The target is an acetyltransferase.

Target sequence: MNEKKFFVHPTAVVEEEVEIGEGTRIWHFAHVRKGAKIGKNCNIGKDVYIDVGVEIGNNVKIQNGVSVYRGVKVEDDVFLGPHMTFTNDLYPRAFNEDWELVPTLVKKGASIGAHATIVCGVTIGEYAMIGAGAVVTKDVPPFGLVYGNPARLKGFVCYCGRKLKEKIGENENHIIFKCSHCGREVKIRKEDYERYLKEEDL

Starting minibinder: NEEVMKLIRETFKEMNDLLDALPDSSKEFIEFWKSYAAGEQEFLLIDAENAGDEDPEYLEIVVKALMLFAEVFLAYLEDHIKENQ

Predicted structure:
């Protein structure tokens, strides 16, 4: 057998049929349910719960106390901040045995801050940044910066997470920004920018 | 906001100093917490920078998130020390 490819702390529980990628570390008291798939180079913090069959991409950091419920999919390079909360039932009733799972997708490179809540049924766009304590009730566009309760679109961020301020041009479908921190160019869809303008006025 | 960002940096420095004071037998605990702390510090610094001076209510939320992280860290550190006495 090859040298150890991933680390699981002795207090963690990893059920059968779980796939764990090389370089991944799973820490104290984590519980990874049957059939879950975790990619390479992830860091799965203390008391993290990963539900049955959940798929986690590569290079994902899941901070302490997060539960990734069935119906949630997490793509590569995502950061889930400590004690952020997912949901998967829009109409919860303790007596309702016929409840219907409502999925959530967290796309590549998105970051979700500490204690944020994601109401199910949304897509968190690539490289979006969800501020600490936010309550997200609508899709977040790629590169979108949202915070507050309910979360409102407050602007857009670069791949590095810093807020985009310098518009340098536009084409037919996009507005082009240049990041003042790292110099990368980011294309923001015009329809998303129009949404931002409307929400900024609220 | 420079004041909030300074507070974030100072708090994480103190946490790292506490980790560095642990014995070699705590290597795995230290490695975990340094990696975990670095991620949270980076997020909080970016979050504070993005808020700037124009959203003081949001900056208060960032400070609360920092304080919660510190409380959680100290609790885990205390438990770890007790387990290894």

Every structure and binding verdict here is a prediction from a modeled interface, not a measurement.

## Y76D

Problem: Is the Y76D variant predicted to bind worse than the starting design?

Solution: No, it is predicted to bind better, and it becomes the baseline. On the binder's third helix, Tyr76 rests against target Lys46 and hydrogen-bonds to Asp47. Asp76 only grazes Lys46, while binder Asn50 gains contact with target Leu145. A negative charge near the lysine may help.

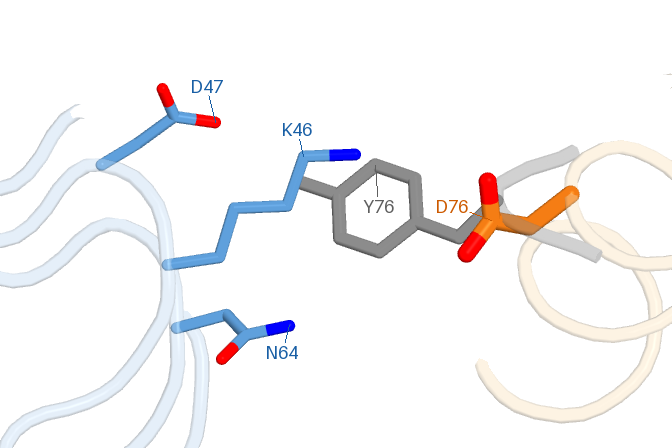
Y76D beside target Lys46 and Asp47, with the old side chain gray, the new one orange and target residues blue. Here and below, any dashes link polar atoms that lie close in one sampled model; the text goes by what most predictions agree on, which may be fewer bonds.

## E40M

Problem: True or false: the E40M variant is predicted to bind less tightly than the baseline.

Solution: False; predicted binding is roughly equal, so the baseline stays. Glutamate and methionine both lean on target Pro82 from the binder's second helix, suggesting that this contact needs no negative charge.

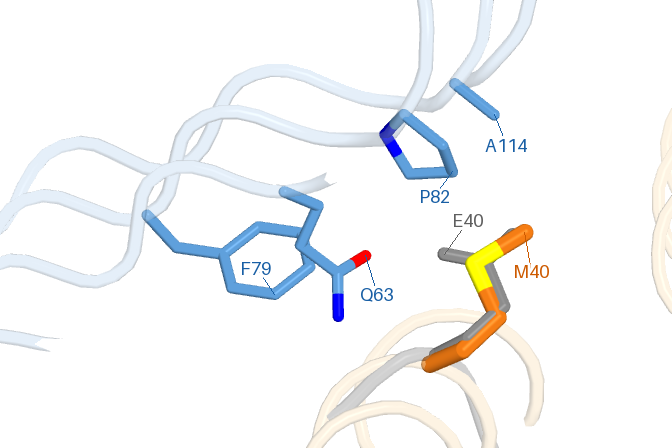
E40M with target Gln63, Phe79 and Pro82.

## F43L

Problem: How should the F43L variant rank against the baseline in predicted binding?

Solution: Far below it, so Phe43 stays. From the second helix, its ring nestles against target Phe79, Ser111, Ile112, Gly113 and Met129. With leucine, the binder cannot be placed reliably, leaving no new contacts to interpret. The smaller, branched side chain plausibly fails to cover a surface suited to a flat ring.

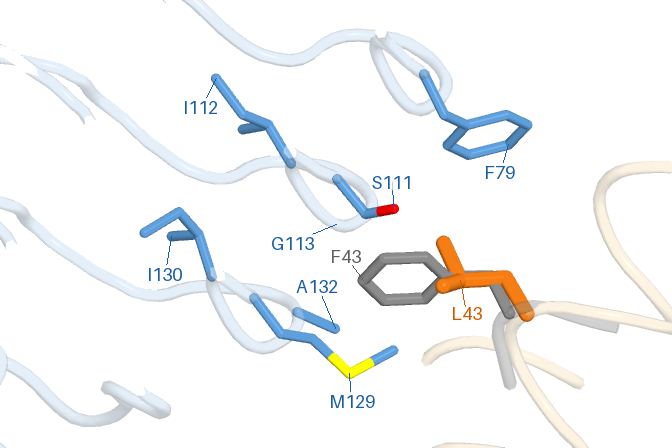
F43L amid target Phe79, Ser111, Ile112, Gly113 and Met129.

## S35E

Problem: Is S35E expected to increase the binder's affinity for the target?

Solution: Yes, an increase is expected, and the change is kept. Ser35, on the second helix, hardly reaches target Asn43. The longer Glu35 lies against it and forms a salt bridge with target Lys61, so both reach and charge probably contribute.

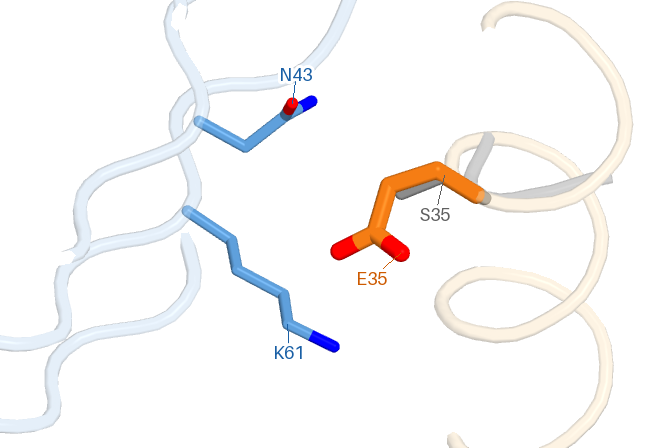
S35E with target Asn43 and Lys61.

## Y58Q

Problem: Is the Y58Q variant predicted to be worse at binding than the baseline?

Solution: No, its predicted binding is better, and Gln58 joins the baseline. On the third helix, Tyr58 touches target Gly131 and Tyr147 and hydrogen-bonds to the backbone of Ala132. Glutamine keeps that bond and the Tyr147 contact with less bulk. The ring seems dispensable, though the contacts alone do not explain the gain.

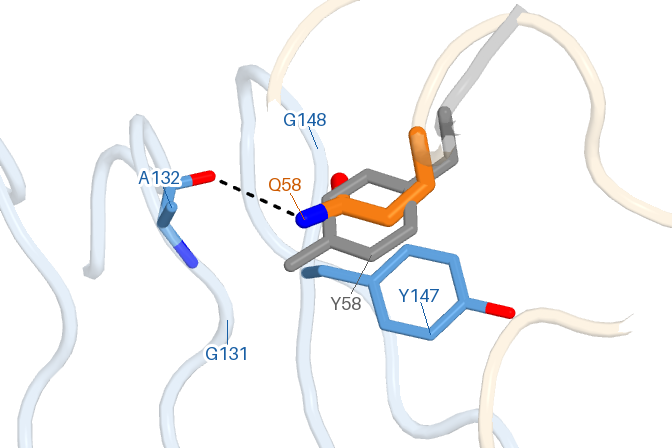
Y58Q near target Gly131, Ala132 and Tyr147.

## E31D and F32I

Problem: True or false: the variant combining E31D and F32I has weaker modeled binding than the baseline.

Solution: False; modeled binding is about the same, and neither change is kept. On the second helix, Glu31 forms a salt bridge with target Arg25 and touches Trp27, whereas the shorter Asp31 holds no lasting contact. Ile32 retains Phe32's contact with target Trp27 but not with Lys46.

Meanwhile, binder Tyr36 stops packing against target Gln63 and gains hydrogen bonds to Asn64 and the Lys46 backbone. Gains may offset losses, but the effects of the two changes cannot be separated.

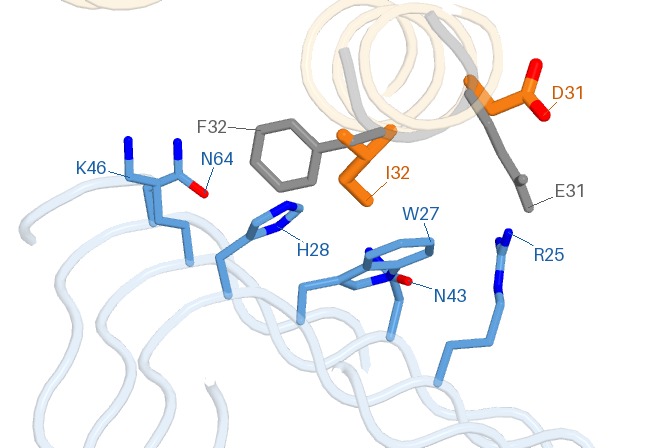
E31D and F32I with target Arg25, Trp27 and Lys46.

## Q58N

Problem: Where does the Q58N variant rank against the baseline in predicted binding?

Solution: Below it, so Gln58 remains. Asparagine offers the same amide on a side chain one carbon shorter. It still touches target Tyr147 but loses the hydrogen bond to the Ala132 backbone, probably for lack of reach. Binder Asp55 also lets go of Tyr147, which instead bonds to the backbone of binder Ala51.

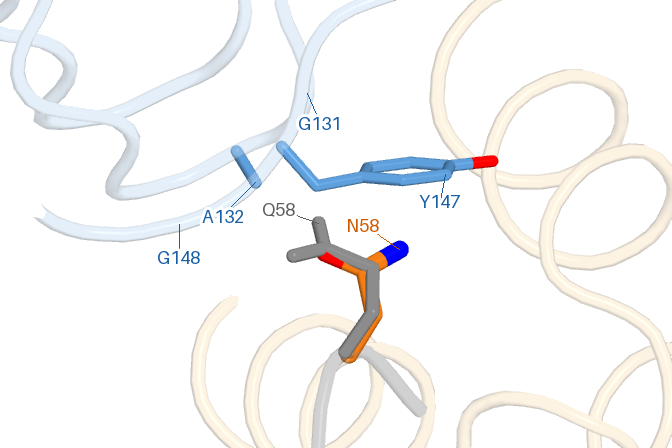
Q58N beside target Ala132 and Tyr147.

## F43Q

Problem: Is F43Q expected to raise affinity for the target?

Solution: No; a decrease is expected, and the baseline stands. Of the target patch that Phe43 covers, Gln43 contacts only Phe79. Binder Asp47 picks up target Gly131, apparently without making up the loss. Since hydrophobic leucine fares even worse, the ring's shape seems to matter beyond simple greasiness.

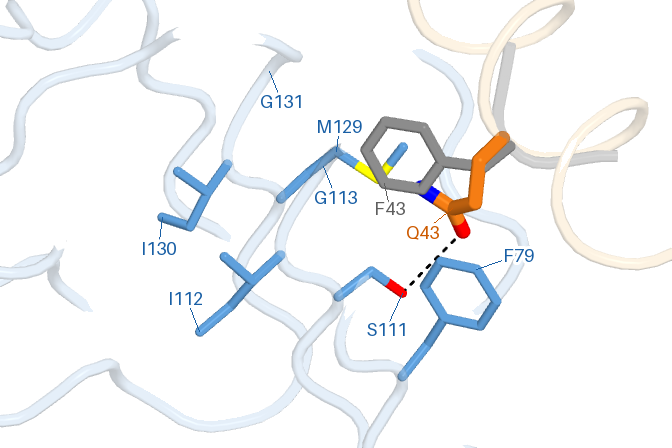
F43Q with target Phe79, Met129 and Gly131.

## D55S

Problem: Is the D55S variant predicted to bind worse than the baseline?

Solution: No, the predictions are comparable, and Asp55 stays. From the loop between the binder's second and third helices, either side chain touches target Tyr147 and hydrogen-bonds to it. A small polar group appears sufficient, charged or not.

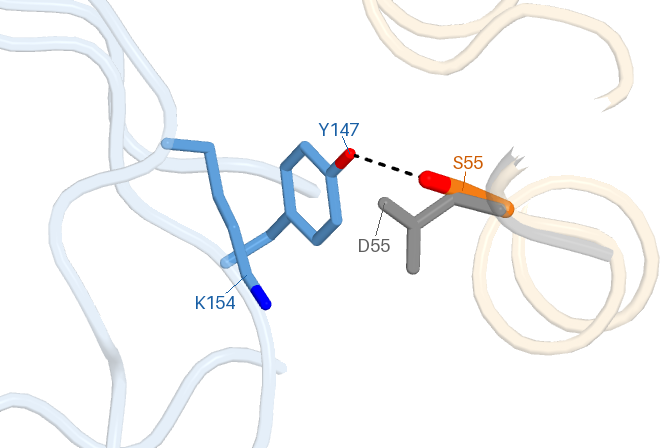
D55S near target Tyr147 and Lys154.

## Q58D

Problem: True or false: the Q58D variant is expected to bind less tightly than the baseline.

Solution: True, weaker binding is expected, and the change is dropped. Like asparagine, Asp58 keeps contact with target Tyr147 but misses the Ala132 backbone. Binder Asp55 again loses Tyr147, which now hydrogen-bonds to binder Asp47 and the Ala51 backbone. The shared pattern points to length more than charge.

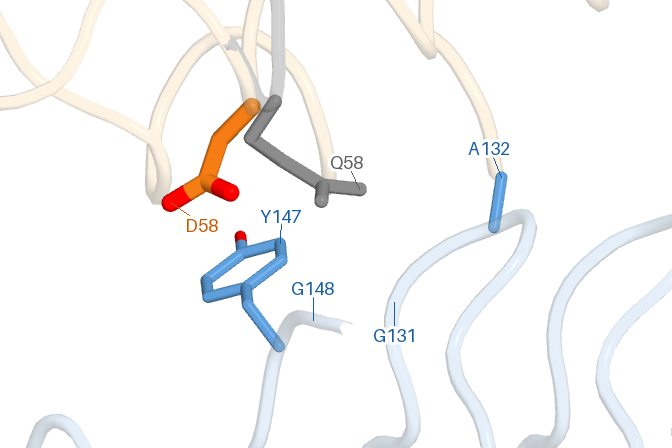
Q58D with target Ala132 and Tyr147.

## E40K

Problem: How should the E40K variant rank against the baseline in computed binding?

Solution: Below it, so Glu40 is retained. Lys40 still meets target Pro82, but binder Leu68 loses contact with target His115, and binder Asp76 loses the salt bridge it makes to target Lys46 in the current baseline. Because neutral methionine is tolerated, the added positive charge is the likelier cause, perhaps unsettling these other contacts.

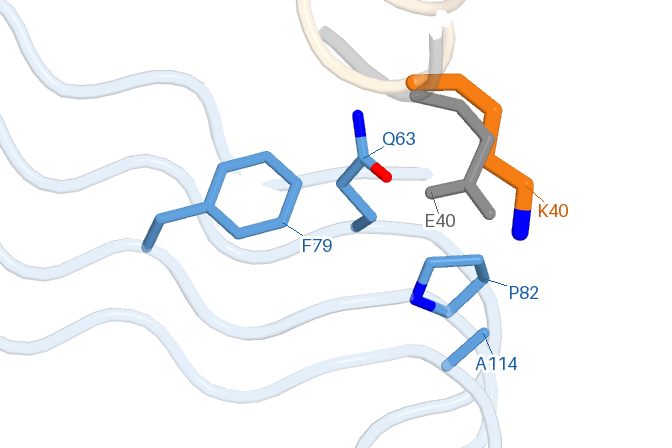
E40K beside target Gln63, Pro82 and Ala114.

## Y36Q

Problem: Is Y36Q expected to increase affinity for the target?

Solution: Yes, an increase is expected, making this the new baseline. On the second helix, Tyr36 lies against target Gln63, Asn64 and Pro82, with its backbone hydrogen-bonded to Gln63. Gln36 preserves that bond and adds side-chain hydrogen bonds to target Asn43, Gln63 and Asn64. An amide both donates and accepts such bonds, which likely suits this amide-rich patch. Binder Phe32 also gains contact with target His28.

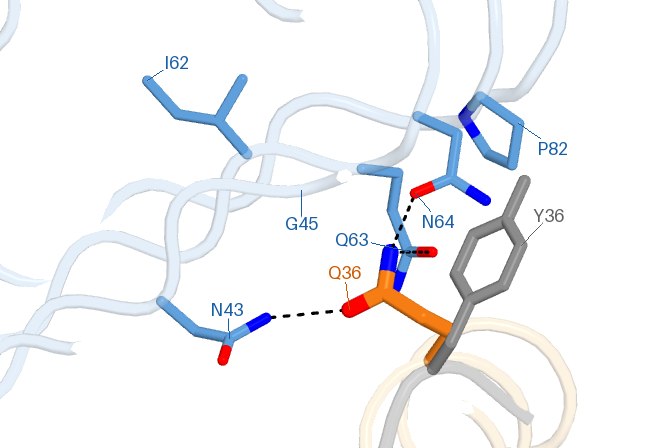
Y36Q among target Asn43, Gln63, Asn64 and Pro82.

## E49N

Problem: Is the E49N variant modeled as a worse binder than the baseline?

Solution: No, they are modeled as comparable, and the baseline is unchanged. Glu49, on the second helix, forms a salt bridge with target Arg162, which Asn49 only brushes. Binder Phe32 also loses contact with target His28. The salt bridge seems to add little, perhaps because water competes for both charges.

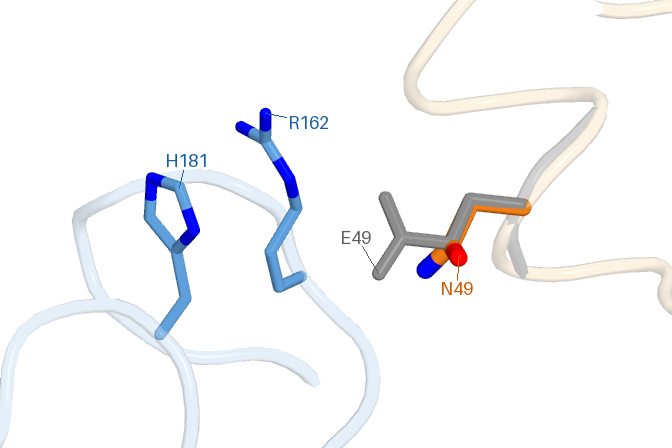
E49N with target Arg162 and His181.

## Q36W

Problem: True or false: the Q36W variant is predicted to bind less tightly than the baseline.

Solution: True, predicted binding weakens, so Gln36 stays. Trp36 spreads over target Asn43, Ile44, Gly45, Ile62 and Gln63 and keeps its backbone bond to Gln63, but the side-chain hydrogen bonds disappear. As with tyrosine, aromatic packing appears to be worth less here than matching polar groups.

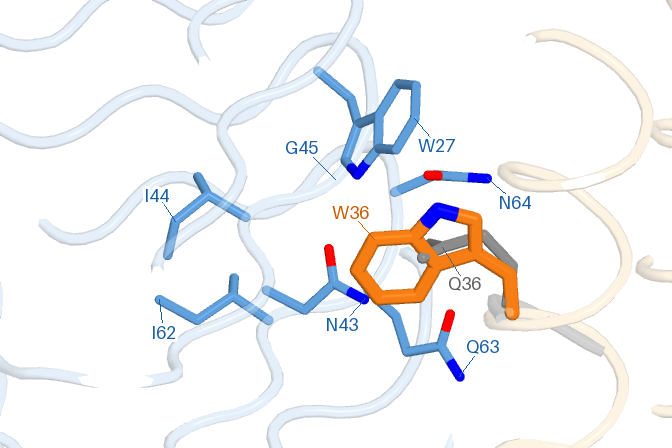
Q36W amid target Asn43, Ile44, Gly45, Ile62 and Gln63.

## N1M and V72E

Problem: How should the variant combining N1M and V72E rank against the baseline in predicted binding?

Solution: Above it, and both changes are kept. At the binder's N-terminus, neither Asn1 nor Met1 makes lasting contact with the target. Nor does Val72 on the third helix, but Glu72 forms a salt bridge with target Lys46 and hydrogen-bonds to Asn64 and His83. Binder Gln36 also settles against target Gln63. The new polar contacts offer a plausible explanation, but neither change is tested alone, so the gain belongs to the pair.

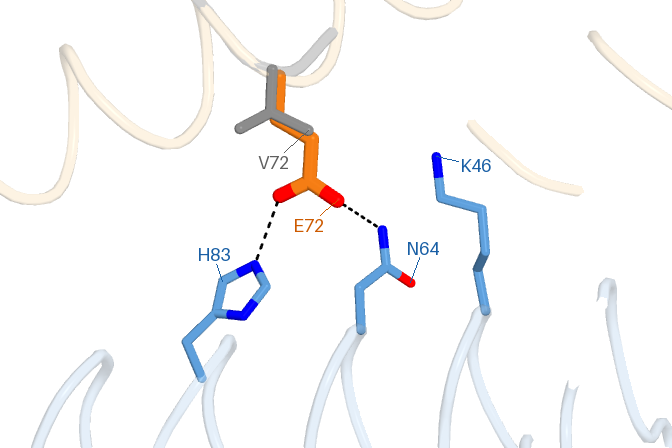
V72E with target Lys46, Asn64 and His83.

## What this target wants

The best design overall carries N1M, S35E, Y36Q, Y58Q, V72E and Y76D. Its interface is confidently modeled, and its predicted binding is far better than the starting design's.

Final sequence: MEEVMKLIRETFKEMNDLLDALPDSSKEFIEFWKEQAAGEQEFLLIDAENAGDEDPEQLEIVVKALMLFAEEFLADLEDHIKENQ

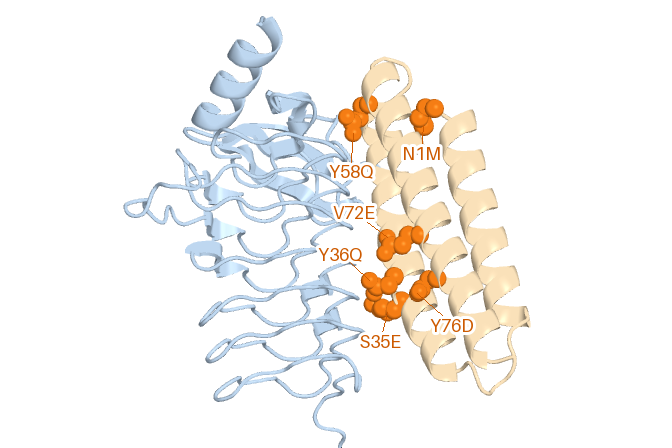
The final complex, with the target pale blue, the binder pale orange and side chains that differ from the start as orange spheres.

The predictions favor an aromatic anchor supported by polar side chains long enough to reach their partners. Binder Phe43 supplies the anchor, covering the target surface around Phe79 and Met129. Glutamine is preferred at binder position 36, facing target Asn43, Gln63 and Asn64, and at position 58, reaching the target's Ala132 backbone. The favored designs also set acids against target lysines: Glu35 at Lys61, and Glu72 and Asp76 at Lys46.

The predictions tolerate methionine at binder position 40, asparagine at 49 and serine at 55. They disfavor trading the Phe43 ring for leucine or glutamine, shortening Gln58, placing lysine at 40, and using tyrosine at 58 or a bulky aromatic at 36.